Engineer: The target is a PTS EIIA type-2 domain-containing protein from an uncultured bacterium: MGSKKRVFEQAGVLFEAHLGLARSVIFDSLFAREKLGSTGLGQGVAIPHGRIKGLKQAAGAFMRLASPVPFDSPDGRPVNLLFILLVPEQATEEHLQILSELAQRFSDRAFRENLQQASDVTAVISLFQA

The starting antibody Fv, numbered sequentially along its heavy (H:) and light (L:) chains, is: VH: QVQLVQSGAEVRKPGASVKVSCKASGDSFSRYDYSWVRQAPGQGLEWMGGIYLFFDMSNYAQAFQGRVTITANESTSTAYMELSSLRSEDTAIYYCARGSIFYFSADYWGAGTLVTVSS VL: DIQMTQSPSTLSASIGDRVTITCRASEGVYKRLAWYQQKPGKAPKLLIYKASTLQSGAPSRFSGSGSGTDFTLTISSLQPDDFATYYCQQLKKVPYTFGGGTKLEIK

Modelled complex:
């Protein structure tokens, strides 16, 4: 994946397969939020997120990119660790807490290093359930 | 160092509205959370609501739902709180406070804006 | 709403004393609790976040402990600058309610 746009396209494909929502709706929501300002946190991490009409409950996906992509992060570093969170159109306090907890966990260097070293799908799934 | 500069004292009659501003100095305005906390004379602190710019969300205490609107203008690095249908019980000092996107605790506070509601 | 009960509401103490202020939440808030100091005519100032993490620039004589429903702010050796009102705040659930405050007065 060589660009932010391609990352969001891949995310759209992934969530469409699991949620049954049109990939264009997912892509458009993620891109619309990103236009308000980068969702990069620095240190190679981003938390792209968006509201999805018709979604009943929050859903997330973890992506680790083989090649980091430019993301306009505050430290100028490209991103290779992403957690993409989709929330219902009427996002609630619970969704804010989920996003805050994700941001807090990604601020932990050990957590980032563990994600970089993870070698299998089970490790990725376990971190997502947290 | 971050400073939060609030607009000056306001006097209003019951039934009116007031809009208080909070200009943040420093960089990265849109990466923080801004909340509003009021303190009536001789009373404690009361959380009113917040705007979470990184997450593109806002929330309000139920006690103020329908009367309070919290907004921000990124180009001027300014947060706003508007309180409508004012009552004498709304007489208080209104603080803006900046929080971390990680914990929401308020590490910087404005000096406060006195709003007096009297006939 | 989560009710935050501080005790005592007023505390008289002498310079050098060890002071303990408590805060109880009506339901568990994990470690999502902050402590603030407020002097008359001034805005509150953050002392402790995440229940026990000292804010940068806060004096090391301040410490926080607890999780769930019961929290404590401790001043190990009271100094003249510490006479103020102290508030706890829970940050688990909107509205992010404050305790009623503890006024610390010189004995």
């Amino acid at each position: 994946m060589g660009s932010k746009k391609r990352v969001f396209e891949q995310a759209g494909v992934l969530f469409e397969a699991h949620l049954g929502l049109a990939r264009s709706v997912i892509f458009d929501s993620l891109f619309a939020r990103e236009k308000l300002g980068s969702t990069g946190l620095g240190q190679g991490v981003a938390i792209p997120h968006g509201r999805i009409k018709g979604l009943k409950q929050a859903a997330g996906a973890f992506m680790r990119l083989a090649s980091p992509v430019p993301f306009d992060s505050p430290d100028g570093r490209p991103v290779n660790l992403l957690f993409i969170l989709l929330v219902p159109e009427q996002a609630t306090e619970e969704h804010l807490q989920i996003l805050s907890e994700l941001a807090q966990r990604f601020s932990d260097r050990a957590f980032r290093e563990n994600l970089q070293q993870a070698s299998d799908v089970t490790a990725v799934i376990s971190l997502f359930q947290a | 160092q971050v400073q939060l500069v609030q607009s000056g004292a306001e006097v209003r009659k019951p039934g009116a509205s007031v809009k208080v501003s909070c200009k943040a100095s420093g960089d990265s305005f849109s990466r923080y959370d801004y909340s509003w906390v009021r303190q009536a004379p001789g009373q404690g602190l009361e959380w009113m609501g917040g705007i979470y710019l990184f997450f593109d969300m806002s929330n309000y205490a139920q006690a103020f739902q329908g009367r309070v609107t919290i907004t921000a203008n990124e180009s001027t690095s300014t947060a706003y709180m508007e309180l409508s249908s004012l009552r004498s019980e709304d007489t208080a000092i209104y603080y803006c406070a900046r929080g971390s996107i990680f914990y929401f605790s308020a590490d910087y506070w404005g000096a406060g804006t006195l709003v007096t509601v009297s006939s | 709403d989560i009710q935050m009960t501080q005790s005592p509401s007023t505390l008289s103490a002498s310079i050098g004393d060890r002071v303990t202020i408590t805060c109880r939440a009506s339901e568990g808030v994990y470690k999502r609790l902050a402590w603030y100091q407020q002097k008359p005519g001034k805005a509150p100032k953050l002392l402790i976040y995440k229940a026990s993490t000292l804010q940068s620039g806060a004096p090391s004589r301040f410490s926080g402990s607890g999780s769930g429903t019961d929290f404590t702010l401790t001043i190990s050796s009271l100094q003249p600058d510490d006479f103020a009102t102290y508030y706890c705040q829970q940050l688990k659930k909107v509205p992010y309610t404050f305790g009623g405050g503890t006024k610390l007065e010189i004995k």

Analyst: All structures and binding effects here are model predictions, not experimental findings.

Engineer: The first mutant is H:Phe55 to Ile, in CDR-H2. The phenylalanine rests against target Leu96, Leu99 and Ser100. What happens?

Analyst: It is predicted to bind far more weakly than the starting design, which remains the running best. No reliable bound arrangement emerges. Isoleucine is also hydrophobic, but its shorter, branched side chain probably cannot fill the space the ring occupies against the helix.

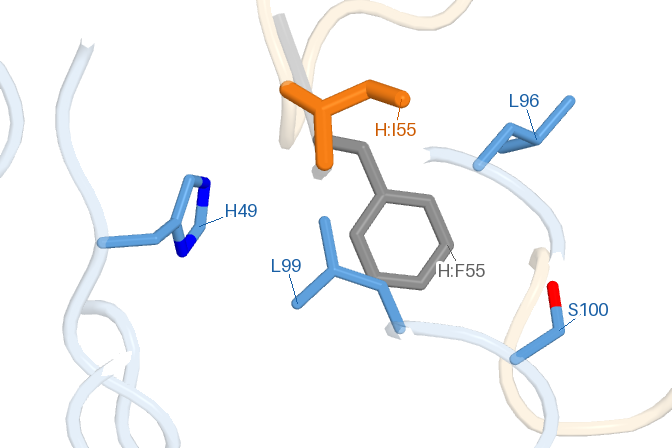
H:Phe55 to Ile, with the old side chain in gray, the new one in orange, and target His49, Leu96, Leu99 and Ser100 in blue. These views use one predicted model apiece and draw its polar contacts as dashes; only those that persist from model to model count as bonds in the text.

Engineer: What about L:Tyr96 to Arg, in CDR-L3? The tyrosine hydrogen-bonds to target Gln97.

Analyst: It ranks about the same and is not kept. The arginine only grazes target Leu96, while L:Arg32 loses its hydrogen bond to target Gln97 and H:Phe55 its contact with target Ser100. The bonds to Gln97 appear dispensable.

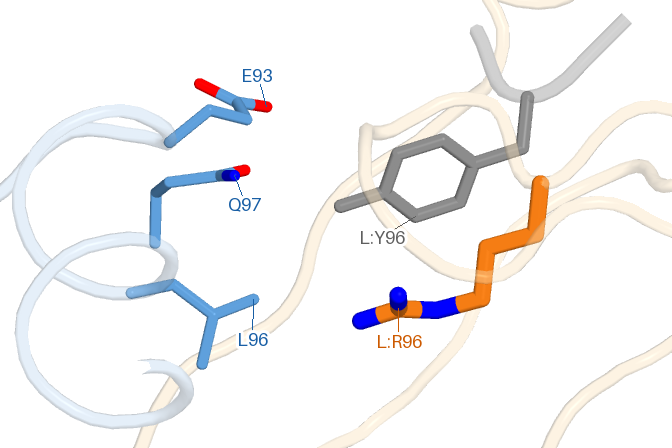
L:Tyr96 to Arg, with target Glu93, Leu96 and Gln97.

Engineer: In CDR-H3, H:Phe104 lies against target Leu96 and Ser100. How does H:Phe104 to Arg fare?

Analyst: It is predicted to bind more tightly and becomes the running best. The arginine hydrogen-bonds to target Ser100, although the bonds from the H:Ile101 backbone to that serine and from L:Tyr96 to target Gln97 disappear. A long side chain with a polar tip may suit this spot, where hydrophobic and polar surface meet.

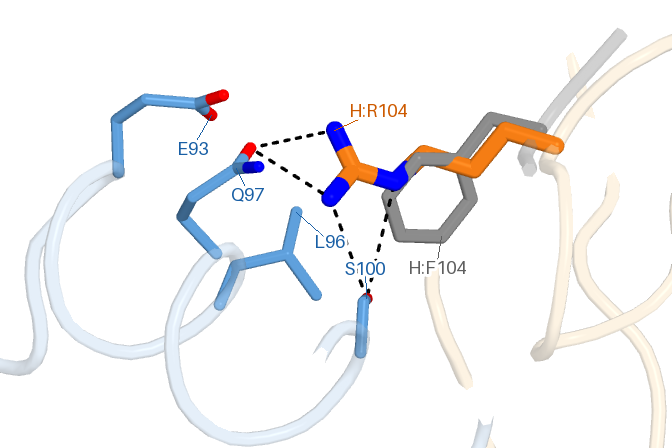
H:Phe104 to Arg, with target Glu93, Leu96, Gln97 and Ser100.

Engineer: In this new background, L:Tyr96 hydrogen-bonds to target Glu93. What does L:Tyr96 to Arg do here?

Analyst: Predicted binding is essentially unchanged, so tyrosine stays. The arginine forms a salt bridge with Glu93. Elsewhere, H:Met57 trades target His95 for Thr92, H:Phe102 gains a backbone hydrogen bond to target Gln104, and H:Phe55 leaves target Ser100. The new charge pair may only repay the cost of shedding water and losing the tyrosine's bond.

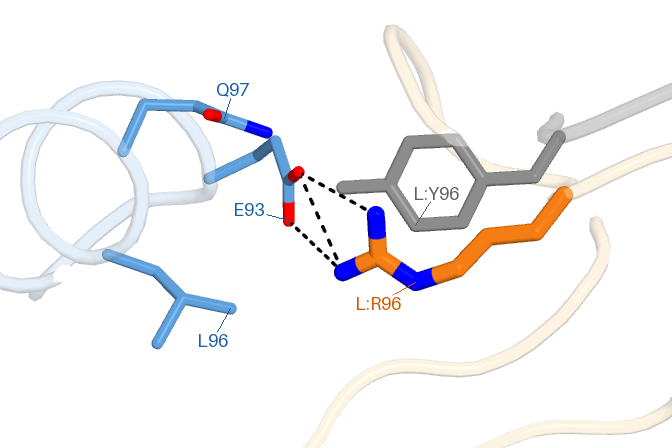
L:Tyr96 to Arg, beside target Glu93, Leu96 and Gln97.

Engineer: And H:Tyr103 to Glu? That CDR-H3 ring leans on target Gln104.

Analyst: The mutant ranks roughly level with the running best and is set aside. Glutamate finds no lasting contact with the target, which suggests that the ring's contact contributes little.

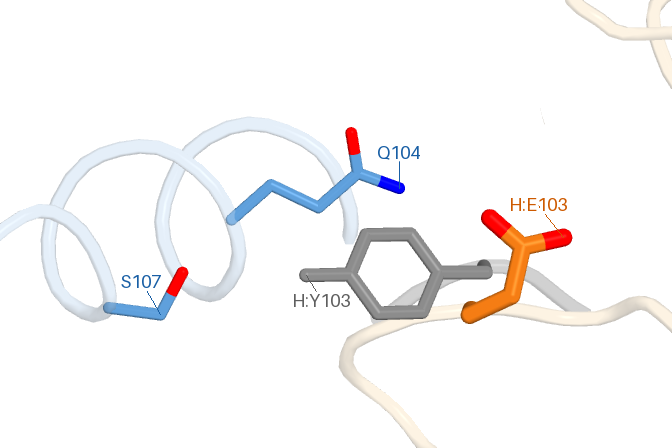
H:Tyr103 to Glu, with target Gln104 and Ser107.

Engineer: H:Ser58, in CDR-H2, has no consistent contact with the target. What comes of H:Ser58 to Thr?

Analyst: It makes no appreciable difference in silico, and serine stays. Threonine does not engage the target either, so its extra methyl group presumably has nothing to act on.

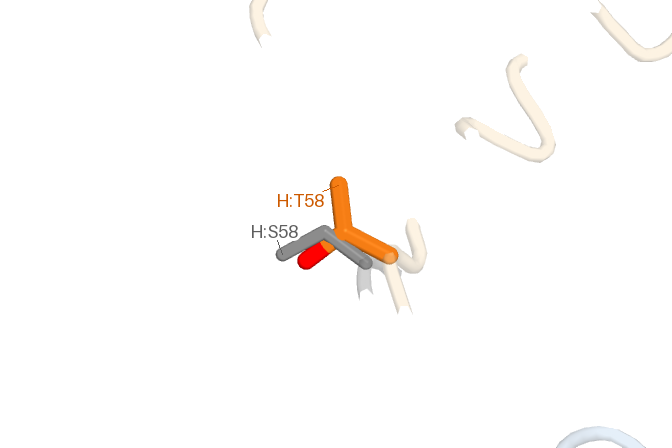
H:Ser58 to Thr, with no target residue near enough to be drawn.

Engineer: How about H:Arg104 to Ser, replacing the arginine that hydrogen-bonds to target Ser100?

Analyst: That is predicted to impair binding severely, so arginine is retained. The mutant cannot be placed on the target with confidence. Serine can form hydrogen bonds, but it probably lacks the reach and bulk that both arginine and phenylalanine supply.

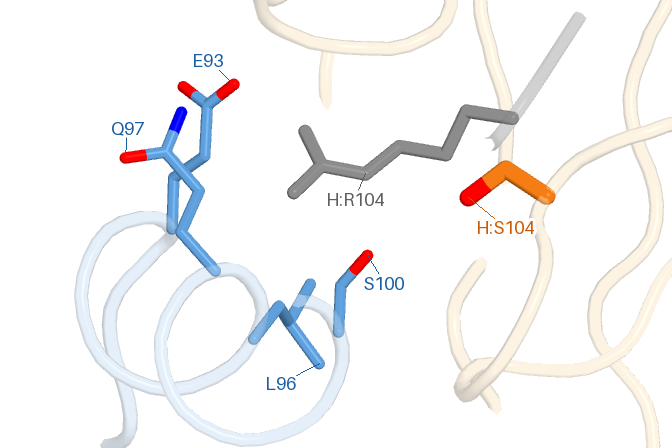
H:Arg104 to Ser, with target Glu93, Leu96, Gln97 and Ser100.

Engineer: H:Phe102, in CDR-H3, sits against target Ala103 and Ser107. What is the effect of H:Phe102 to Tyr?

Analyst: It outperforms the running best in silico and is carried forward. The tyrosine contacts target Ala103 and Gln104 and makes a backbone hydrogen bond to Gln104, while L:Arg32 settles against target Gln97. The hydroxyl has no evident partner, so the benefit may come from a change in how the ring and loop sit on the helix.

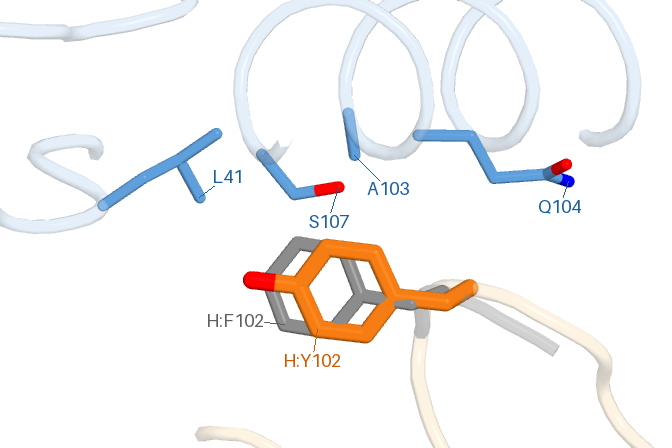
H:Phe102 to Tyr, with target Leu41, Ala103, Gln104 and Ser107.

Engineer: L:Lys92, in CDR-L3, only brushes target Gln97. What about L:Lys92 to Glu?

Analyst: This substitution is predicted to improve binding, and it joins the running best. The glutamate has no stable target contact, though H:Phe55 gains a backbone hydrogen bond to target Arg51. Local contacts do not explain the gain. Reversing the charge might act indirectly, through loop conformation or longer-range electrostatics.

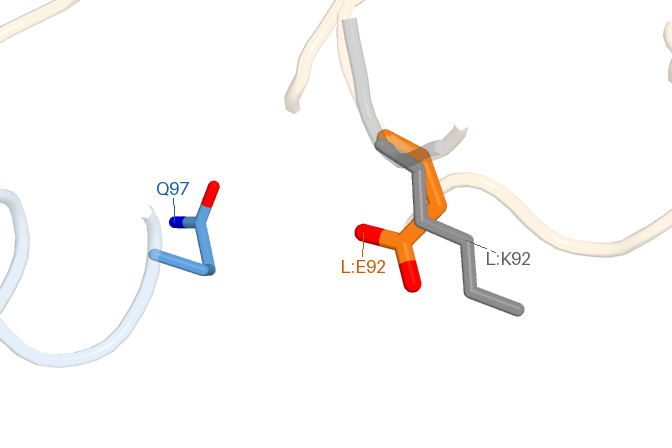
L:Lys92 to Glu, with target Gln97.

Engineer: H:Phe54, in CDR-H2, nestles among target Thr39, Leu41, His49 and Leu99, with backbone hydrogen bonds to target Arg33 and His49. How does H:Phe54 to Arg do?

Analyst: It ranks far worse, and phenylalanine stays. There is no dependable model of the complex. Arginine would put a charge into a largely nonpolar pocket, and a poor fit could also pull the backbone away from its partners.

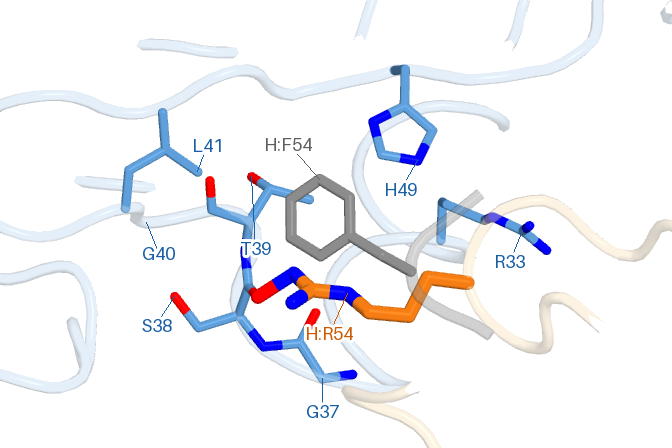
H:Phe54 to Arg, with target residues including Arg33, Thr39, Leu41 and His49.

Engineer: H:Tyr102 touches target Ala103 and Gln104, with a backbone bond to the latter. What does H:Tyr102 to Phe do now that L:Glu92 is present?

Analyst: The reversion underperforms by a wide margin in silico, so tyrosine remains. Phenylalanine keeps the backbone bond and contacts target Leu41, Ala103 and Ser107. CDR-H2 contacts change too: H:Phe54 loses target Leu99, and H:Phe55 loses target His49 and its backbone bond to Arg51. Gains elsewhere, including a salt bridge from H:Asp56 to target Arg51, apparently do not compensate. Both comparisons at this position favor tyrosine, perhaps because it helps seat the wider interface.

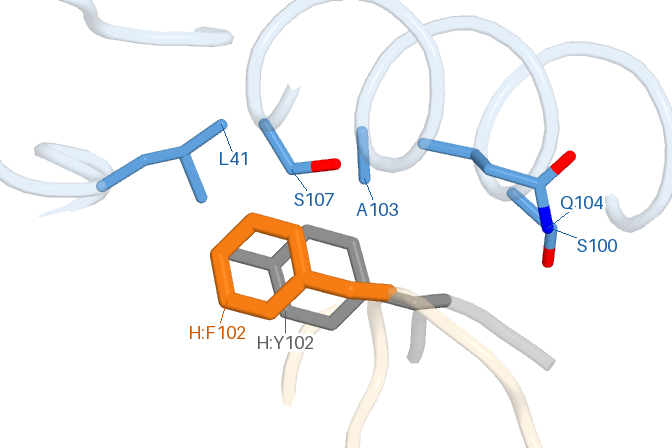
H:Tyr102 to Phe, with target Leu41, Ser100, Ala103, Gln104 and Ser107.

Engineer: In CDR-L1, L:Arg32 lies along target Gln97 and forms a salt bridge with target Glu101. What happens with L:Arg32 to Leu?

Analyst: The mutant is predicted to bind much more weakly and is dropped. Leucine makes only glancing contact with target Gln97 and Gln104, and H:Phe54 and H:Phe55 lose the same contacts as in the previous mutant, despite some new packing elsewhere. The likely cause is the missing salt bridge, which a nonpolar side chain cannot replace.

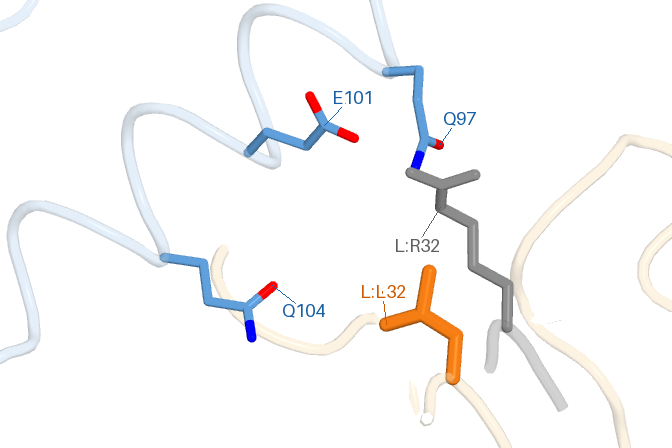
L:Arg32 to Leu, with target Gln97, Glu101 and Gln104.

Engineer: H:Arg104 now contacts target Leu96 as well as hydrogen-bonding to Ser100. What about H:Arg104 to Tyr?

Analyst: It ranks far worse than the running best, which keeps its arginine. No convincing binding mode is found. Since phenylalanine is accommodated here in the starting design, a ring alone is unlikely to be the problem. The added hydroxyl may not fit, or the substitutions adopted since may leave less room for a rigid side chain.

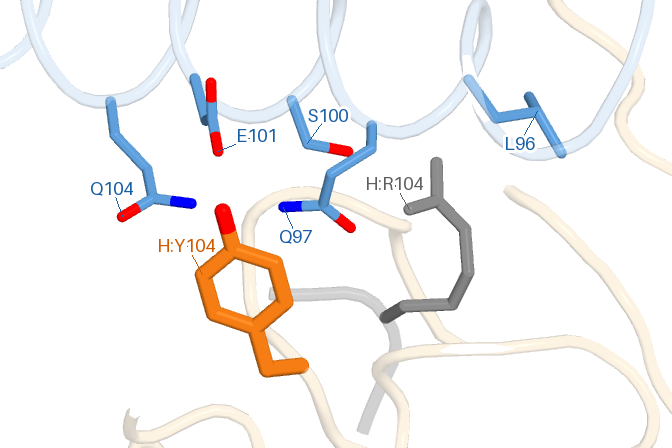
H:Arg104 to Tyr, with the mutant laid onto the earlier design's pose beside target Leu96, Gln97, Ser100, Glu101 and Gln104.

Engineer: H:Ile101, in CDR-H3, touches target Ala103 and has a backbone hydrogen bond to target Ser100 in the running best. How does H:Ile101 to Phe compare?

Analyst: It is predicted to impair binding greatly, so isoleucine stays. The ring contacts target His49 and Leu99 instead. H:Tyr102 picks up target Leu41, but H:Phe54 loses target Leu41 and Leu99, and H:Phe55 loses target His49. The larger side chain seems to compete for surface that the CDR-H2 rings already occupy.

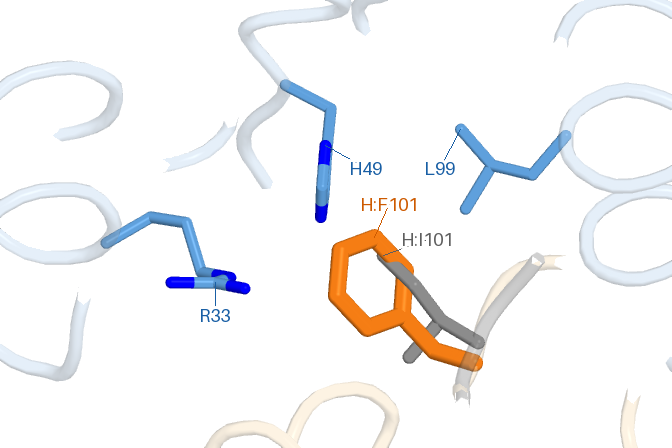
H:Ile101 to Phe, with the old binder laid onto the new pose beside target Arg33, His49 and Leu99.

Engineer: What does H:Arg104 to Ser do in the present background, where the arginine touches target Leu96 and bonds to Ser100?

Analyst: Again it underperforms heavily in silico and is not adopted. Its placement on the target is uncertain, as before. H:Tyr102 and L:Glu92 apparently cannot make up for so short a side chain here.

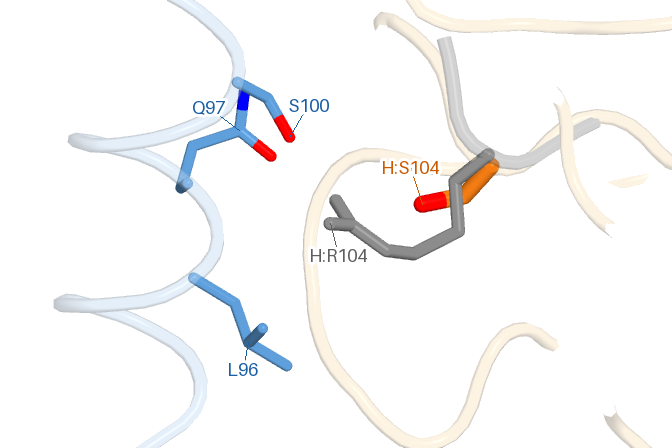
H:Arg104 to Ser, with the mutant laid onto the earlier design's pose beside target Leu96, Gln97 and Ser100.

Engineer: Which design is best overall?

Analyst: The one combining H:Phe104 to Arg, H:Phe102 to Tyr and L:Lys92 to Glu. It ranks far better than the start, and its interface is predicted with confidence. Its sequence is: VH: QVQLVQSGAEVRKPGASVKVSCKASGDSFSRYDYSWVRQAPGQGLEWMGGIYLFFDMSNYAQAFQGRVTITANESTSTAYMELSSLRSEDTAIYYCARGSIYYRSADYWGAGTLVTVSS VL: DIQMTQSPSTLSASIGDRVTITCRASEGVYKRLAWYQQKPGKAPKLLIYKASTLQSGAPSRFSGSGSGTDFTLTISSLQPDDFATYYCQQLEKVPYTFGGGTKLEIK

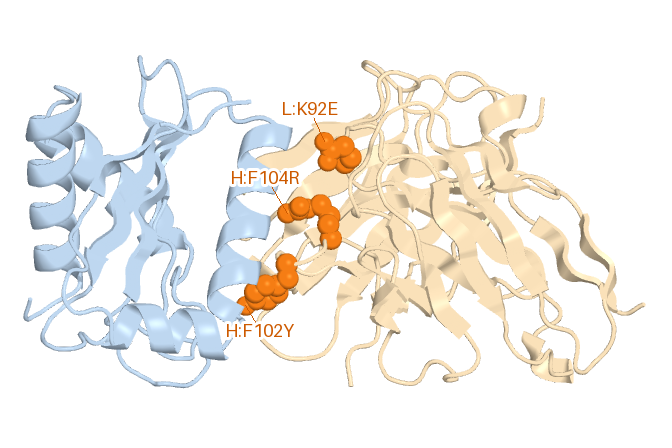
The whole final complex, with the target in pale blue, the binder in pale orange and the side chains that differ from the start as orange spheres.

Engineer: What does this target want from a binder?

Analyst: The predictions favor an aromatic core in CDR-H2. H:Phe54 fits among target Thr39, Leu41, His49 and Leu99, while H:Phe55 covers target His49, Val87, Ala91, His95, Leu96 and Leu99. The loop's backbone adds hydrogen bonds to target Arg33, His49 and Arg51.

Along the target helix, they favor the compact, hydrophobic H:Ile101 against Ala103, the ring of H:Tyr102 against Ala103 and Gln104, and the long, polar-tipped H:Arg104 across Leu96 and Ser100. On the light chain, they favor the positive charge of L:Arg32 opposite target Glu101, and L:Glu92 over lysine for reasons that remain unclear.

The substitutions tried at H:Ser58, H:Tyr103 and L:Tyr96 make little predicted difference, even when one adds a salt bridge. The predictions argue against putting a charge at H:54, shrinking H:55, enlarging H:101, removing the hydroxyl at H:102, using serine or tyrosine at H:104, or making L:32 nonpolar.